Nanobody variants against a PepSY domain-containing protein

Target, a PepSY domain-containing protein from Rhodobacterales (possibly a single domain of it): MKTLLAAATTLCLLAQVAHAQDDDAPSPEAVERIMTMLSEMRCEMSPDDIEVEDEGGYDLDDVICEDQGQMDIKLDADFNEVSRRLE

Starting nanobody, numbered sequentially along the chain: EVQLVESGGGLVKPGGSLRLSCAASGFTISIYALAWFRQAPGKEREFVSAISFLGRTDYADSVKGRFTISRDNAKNSLYLQMNSLRAEDTAVYYCAAGYRSSKNVSDIKIHVWGQGTLVTVSS

Here is the predicted structure of the unmutated complex.
Amino acid sequence: MKTLLAAATTLCLLAQVAHAQDDDAPSPEAVERIMTMLSEMRCEMSPDDIEVEDEGGYDLDDVICEDQGQMDIKLDADFNEVSRRLE
Amino acid sequence: EVQLVESGGGLVKPGGSLRLSCAASGFTISIYALAWFRQAPGKEREFVSAISFLGRTDYADSVKGRFTISRDNAKNSLYLQMNSLRAEDTAVYYCAAGYRSSKNVSDIKIHVWGQGTLVTVSS
């Protein structure tokens, strides 16, 4: 199913389109590392919900862990957990 | 190219069994949630079963106890064992891969769909 954005006025629009490109995407190597770490913790997430932070760390949104429910996790640039927030 | 290809469909009498297979190519299934959906003639595609990458399963009420989903990461494949088949199980069956999006195993952001395999349950 396609979502139509009624965004003629918000097309200011070009900066937002450029911002939506790969600028915030983690490298494939980081994705593999993060997903492997999560599987060892018995957790799952969509790689689309990984964001790179300004300092080189990672925000993991909507991580789902066995027996713990849904949470957000922050990692530093060396993939160490800095914090988590339970839903 | 990234593909899911279903096989194992066919004609079977009520009460019979079939095993569907779904082979992935162009990617590895090890970190994906996987699911089966089906679409009967004139109906919307409906959920059948899901399995998380950690192996947790869920089933539609209409198939619970009769169908079993499984995955084999080493063979890059997903399976659906269908027992005690009924006429209402007649449909095109689709495998799908994606990522789990909630505590509910069946809530999956689907990224890849298969082409479908036809299962006909008839006397």

Nothing here rests on measurement; every structure and every effect on binding is a computed prediction.

Step 1. What would you expect S102W to do to the binding strength of the starting nanobody, our first template? Result: Probably weaken it. The binder's Ser102, in CDR3, only grazes target Ile64, and the tryptophan variant cannot be placed with confidence. There may be too little room for so large a ring.

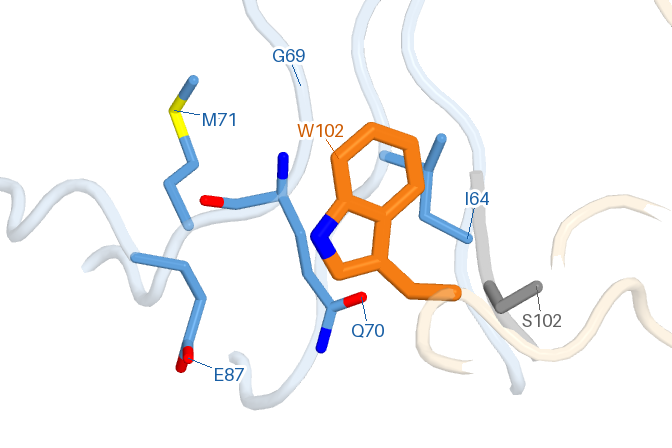
S102W overlaid on the template's pose near target Ile64, Gln70 and Met71, with the old side chain gray, the new one orange and target residues blue. These views use one predicted model apiece and draw its polar contacts as dashes; the text follows the consensus of the predictions, so the two can differ.

Step 2. Is the R100V variant predicted to bind more weakly than the template, or more strongly? Result: Probably neither, so the template stays. In CDR3, Arg100 forms a salt bridge with target Glu44 and rests against Ile64, whereas valine just brushes target Met45 and Ser46. The binder shifts and its Arg56 leaves target Glu66, but a new backbone hydrogen bond from its Phe53 to Glu44 may compensate.

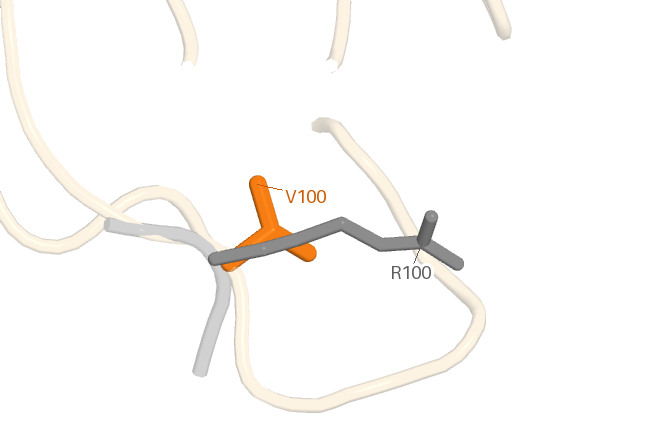
R100V, with the template overlaid on the new pose.

Step 3. Does S52Y give the target a stronger partner than the template? Result: No, a weaker one is predicted. Ser52 in CDR2 hydrogen-bonds to target Glu44, and no reliable pose emerges with tyrosine. Its hydroxyl sits much farther from the backbone, probably too far out to make the same bond.

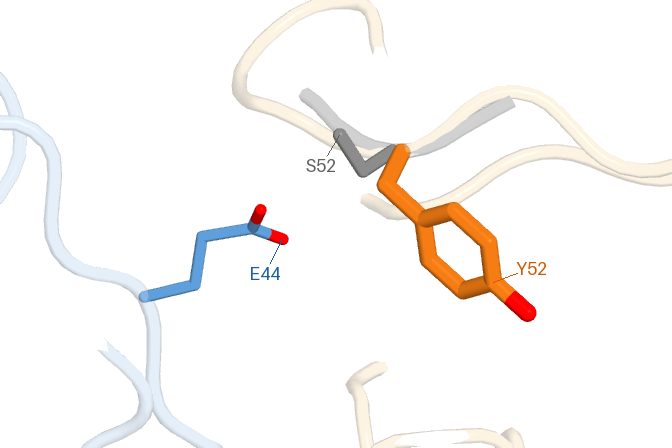
S52Y overlaid on the template's pose, beside target Glu44.

Step 4. Is R100H a help, a hindrance, or neither for binding? Result: Neither, by prediction, and it is not kept. Histidine is shorter than arginine and mostly uncharged, so it seems a poor substitute in the salt bridge to target Glu44. With the variant's placement uncertain, contacts cannot explain the tie.

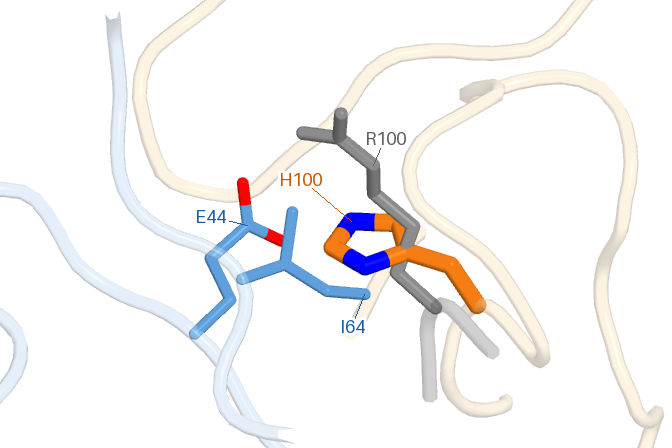
R100H overlaid on the template's pose, near target Glu44 and Ile64.

Step 5. How would R100A change the interaction with the target? Result: It leaves the predicted strength about the same, and the template stands. Alanine gives up the salt bridge and only skims target Glu44, Ser46 and Ile64. Binder Arg56 and Lys103 also lose their packing against target Glu66 and Gln70, respectively. Why these losses cost so little is unclear.

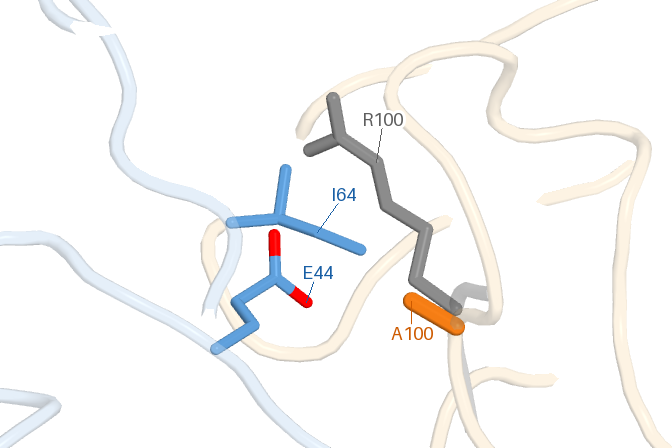
R100A with target Glu44 and Ile64.

Step 6. What would you expect R100E to do to the strength of binding, if anything? Result: Probably weaken it. No trustworthy pose is found, but the mutation puts an acid where arginine pairs with target Glu44. Since valine, histidine and alanine are tolerated in this template, repulsion is a likelier cause than the missing salt bridge alone.

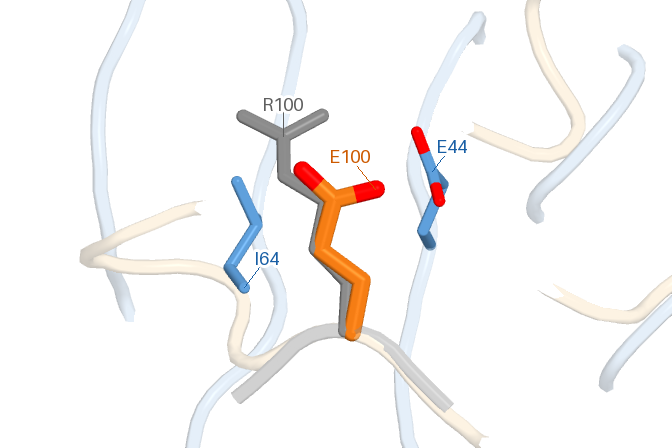
R100E overlaid on the template's pose, near target Glu44 and Ile64.

Step 7. Is the R56E variant expected to be a weaker binder than the template, or a stronger one? Result: Most likely about equal, and it is set aside. Arg56 in CDR2 lies against target Glu66, while glutamate finds no lasting contact; binder Arg100 gains packing against target Glu44. A positive charge at position 56 appears dispensable.

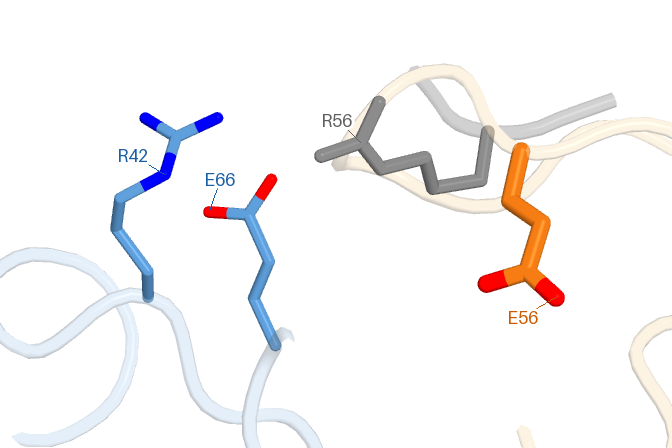
R56E with target Arg42 and Glu66.

Step 8. Does I31Y make a stronger partner for the target? Result: No, an equivalent one is predicted, so isoleucine stays. Ile31 in CDR1 makes a hydrophobic contact with Met35 on a target helix. The tyrosine variant has no dependable pose, leaving open whether its ring does the same job.

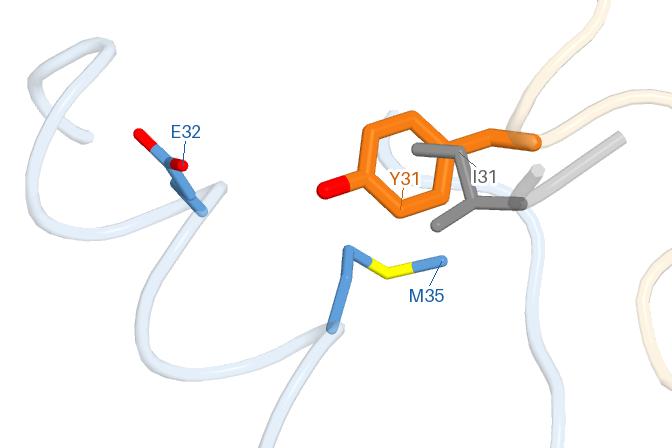
I31Y with target Glu32 and Met35.

Step 9. What is your verdict on R56P: help, hindrance or neither? Result: A predicted help, and this variant becomes the template. Proline makes no stable target contact, but the binder shifts and its Leu54 takes over target Glu66 from Arg56, leaving Cys43. Binder Arg100 and Lys109 gain packing against target Glu44 and Ser46, respectively. As glutamate brings no gain here, proline's restraint of the CDR2 backbone may matter more than removing the positive charge.

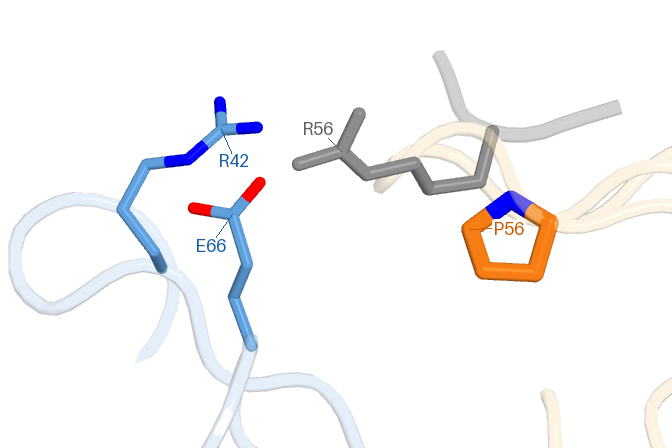
R56P with target Arg42 and Glu66.

Step 10. How would R100L alter the interaction? Result: It is expected to weaken it. Leucine keeps the packing against target Glu44 and the backbone-to-backbone hydrogen bond with Ser46, but loses the salt bridge and the Ile64 contact. Binder Lys109 also stops packing against Ser46. Other uncharged residues are tolerated in the starting design, so either leucine fits badly or the shifted pose depends more on arginine.

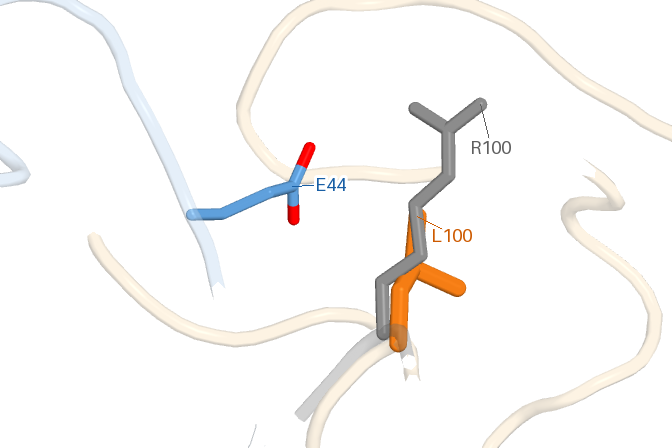
R100L beside target Glu44, with the template overlaid on the new pose.

Step 11. What would you expect K109D to do to binding? Result: Probably strengthen it, and it joins R56P in the template. Lys109 in CDR3 touches target Ser46 and forms a salt bridge with Asp49. Aspartate instead hydrogen-bonds to Ser46, while sitting near the like charge of target Asp48. A hydrogen bond from a short side chain may be worth more than a flexible lysine's ion pair, though the contacts explain the gain only partly.

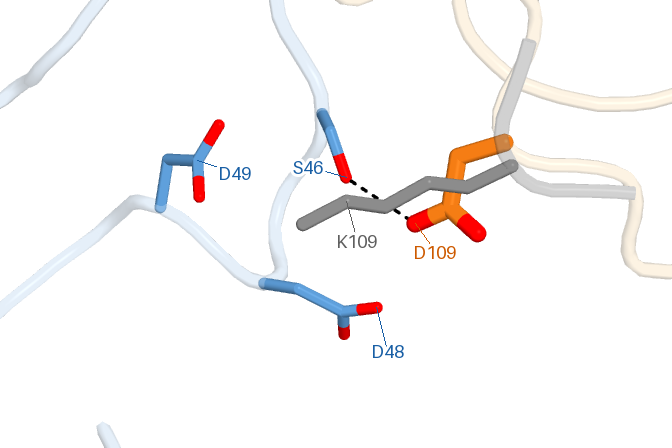
K109D with target Ser46, Asp48 and Asp49.

Step 12. With Asp109 in the binder, would R100L make predicted binding weaker or stronger? Result: Much weaker, most likely. The template's Arg100 engages target Glu44, Ile64 and Ser46, and the leucine variant now has no convincing placement. Losing another positive charge may be especially costly against this acidic surface.

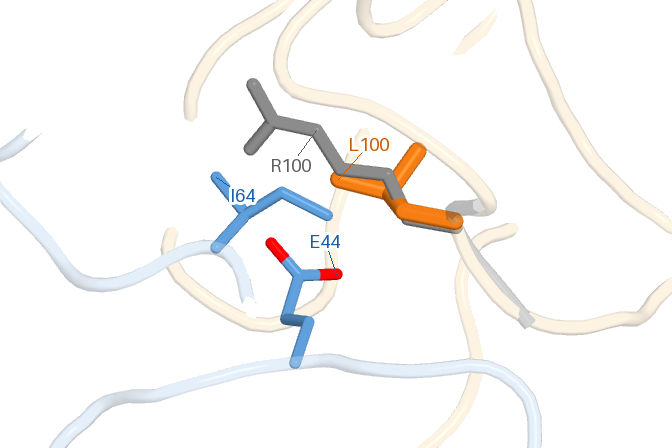
R100L overlaid on the template's pose, near target Glu44 and Ile64.

Step 13. Does A33K offer the target a stronger partner than the template? Result: No, a far weaker one is predicted. Ala33 in CDR1 lies just within reach of target Glu44. Lysine could in principle pair with that acid, but the variant cannot be reliably positioned, perhaps because a long side chain crowds the binder residues already around Glu44.

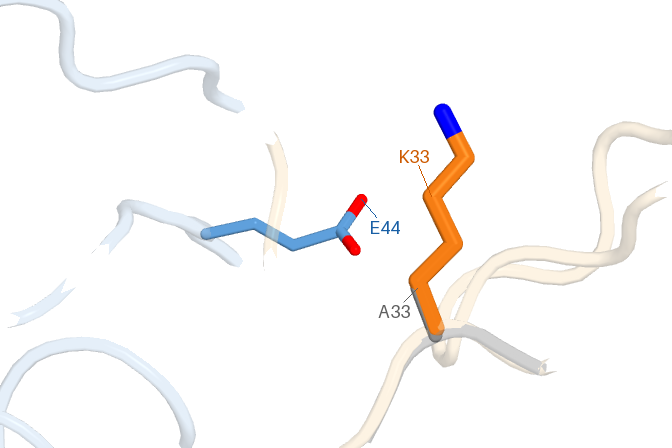
A33K overlaid on the template's pose, beside target Glu44.

Step 14. Would you call F53V a help, a hindrance, or neither? Result: A large hindrance, as modelled. The ring of Phe53 in CDR2 spans target Ser39, Cys43 and Glu44. Valine holds only Glu44, through packing and a backbone hydrogen bond, and the binder moves so that its Leu54 meets Cys43. The smaller side chain apparently cannot cover enough of this patch.

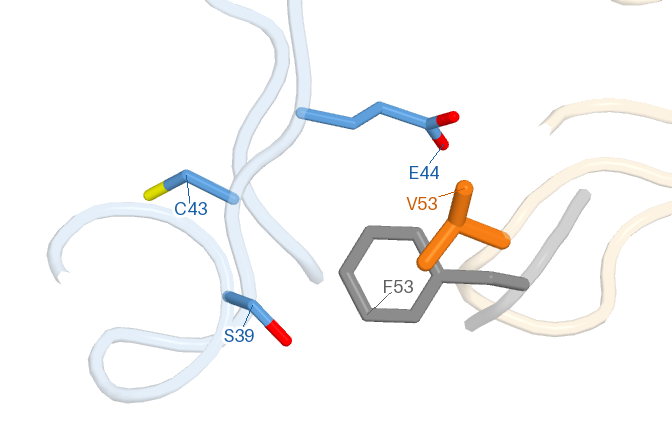
F53V with target Ser39, Cys43 and Glu44.

Step 15. How would Y99R affect the interaction? Result: It is predicted to weaken it greatly. Tyr99 in CDR3 lies against target Met35, Ser46 and Pro47, and with arginine the pose is uncertain. Methionine and proline make good partners for an aromatic ring and probably suit a flexible, charged side chain poorly.

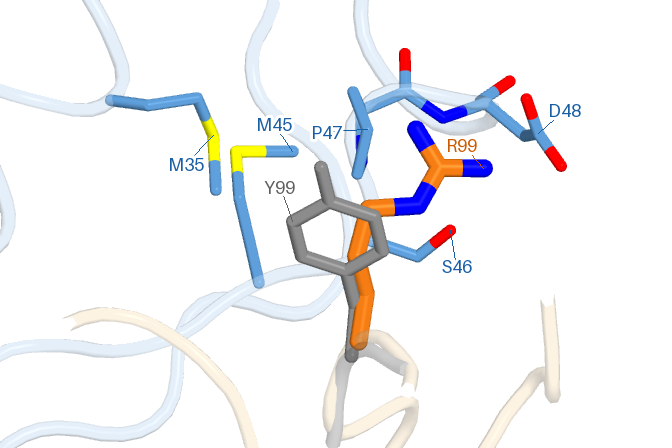
Y99R overlaid on the template's pose, near target Met35, Ser46 and Pro47.

Step 16. What might S102W do to modelled binding in the R56P/K109D template? Result: Probably weaken it severely. Serine makes only glancing contact with target Ile64 and Gln70, and tryptophan again yields no credible pose. As in step 1, a light contact need not mean there is space to fill.

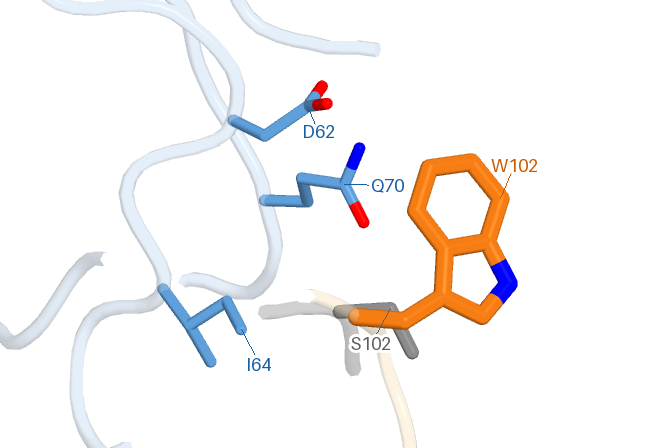
S102W with target Asp62, Ile64 and Gln70.

Step 17. Is the H111R variant expected to bind more weakly than the template, or more strongly? Result: More strongly, by prediction, and the template becomes R56P/K109D/H111R. His111 in CDR3 hardly reaches target Asp48, whereas the longer, positively charged arginine forms a salt bridge with it. This may also ease the repulsion between Asp48 and binder Asp109.

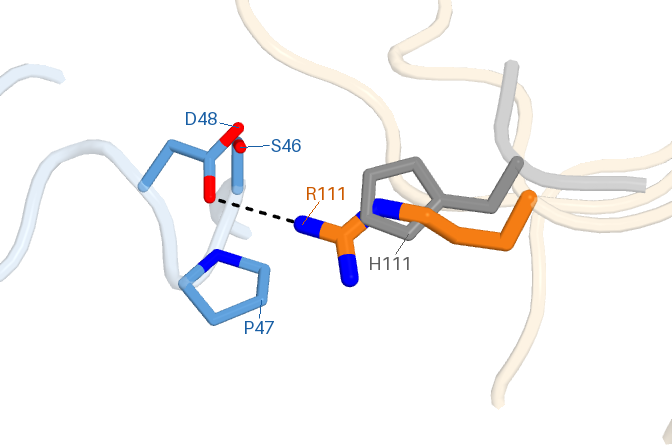
H111R with target Ser46, Pro47 and Asp48.

Step 18. Does the reversal P56R give the target a stronger partner? Result: No, a much weaker one is expected. Neither residue holds a steady target contact here, yet with arginine, binder Lys103 loses its backbone hydrogen bond to target Gln70 and binder Asp109 its packing against target Ser46. This fits an indirect role for proline in seating the nanobody.

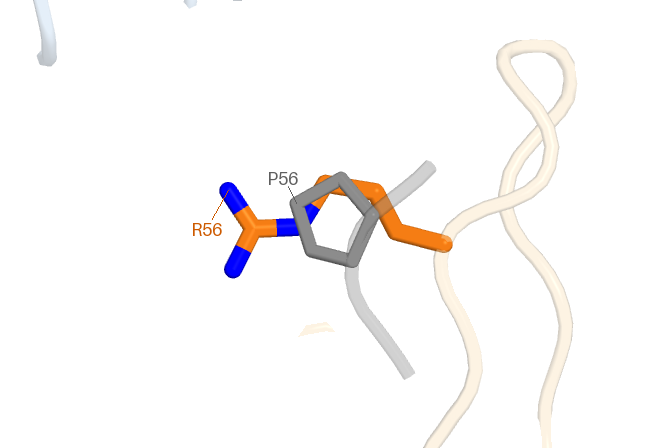
P56R in close-up, with no target residue near enough to draw.

Step 19. With Arg111 in the binder, is F53V a help, a hindrance, or neither? Result: A major hindrance, by prediction. Phe53 now covers target Ser39, Arg42, Cys43 and Glu44. Valine again shifts the pose and is left with packing and a backbone hydrogen bond at Glu44, suggesting that the added salt bridge in CDR3 cannot stand in for the ring.

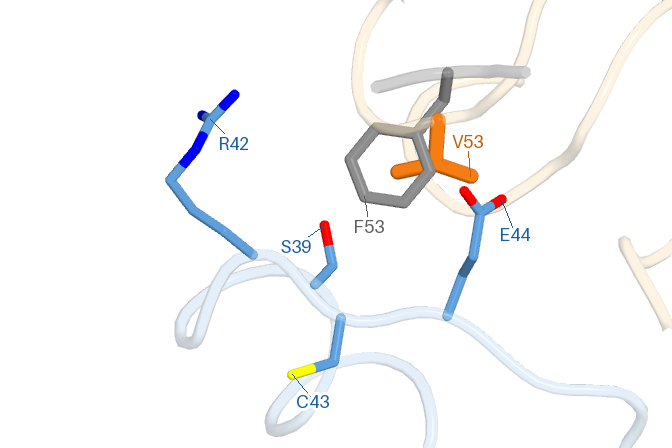
F53V with target Ser39, Arg42, Cys43 and Glu44.

The best design overall is R56P/K109D/H111R, predicted to bind far better than the start, with moderate confidence in its modelled interface. Its sequence is: EVQLVESGGGLVKPGGSLRLSCAASGFTISIYALAWFRQAPGKEREFVSAISFLGPTDYADSVKGRFTISRDNAKNSLYLQMNSLRAEDTAVYYCAAGYRSSKNVSDIDIRVWGQGTLVTVSS

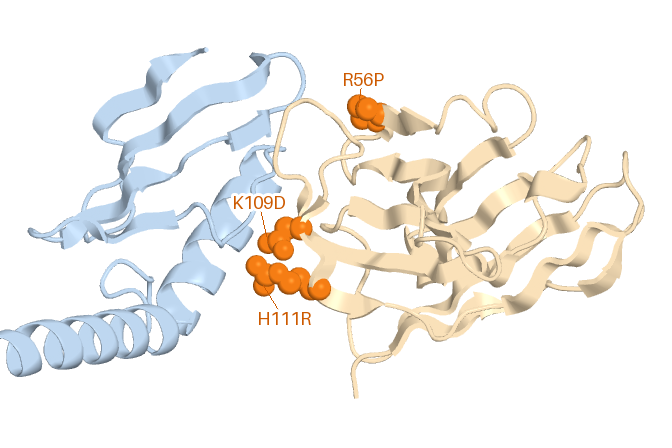
The whole final complex, with the target pale blue, the binder pale orange and the side chains of R56P/K109D/H111R as orange spheres.

The predictions favor a binder that combines aromatic packing with well-placed polar partners for the target loop running from Arg42 to Asp49. Binder Phe53 covers target Ser39 and Arg42 through Glu44, with its neighbor Leu54 alongside, and binder Tyr99 covers target Met35, Ser46 and Pro47. Target Glu44 takes a hydrogen bond from the binder's small Ser52 and a salt bridge from its Arg100, which is replaceable in the starting design but preferred over leucine in later templates. The models also favor binder Asp109 for bonding to target Ser46, binder Arg111 opposite target Asp48, and proline at binder position 56, probably for loop shape.

On the binder, the predictions argue against tyrosine at 52, tryptophan at 102 and lysine at 33, where small residues seem to fit best, and against an acid at 100, valine at 53 or arginine at 99. Although this target surface is acidic, added positive charge is favored only where it can reach an acid without displacing useful packing.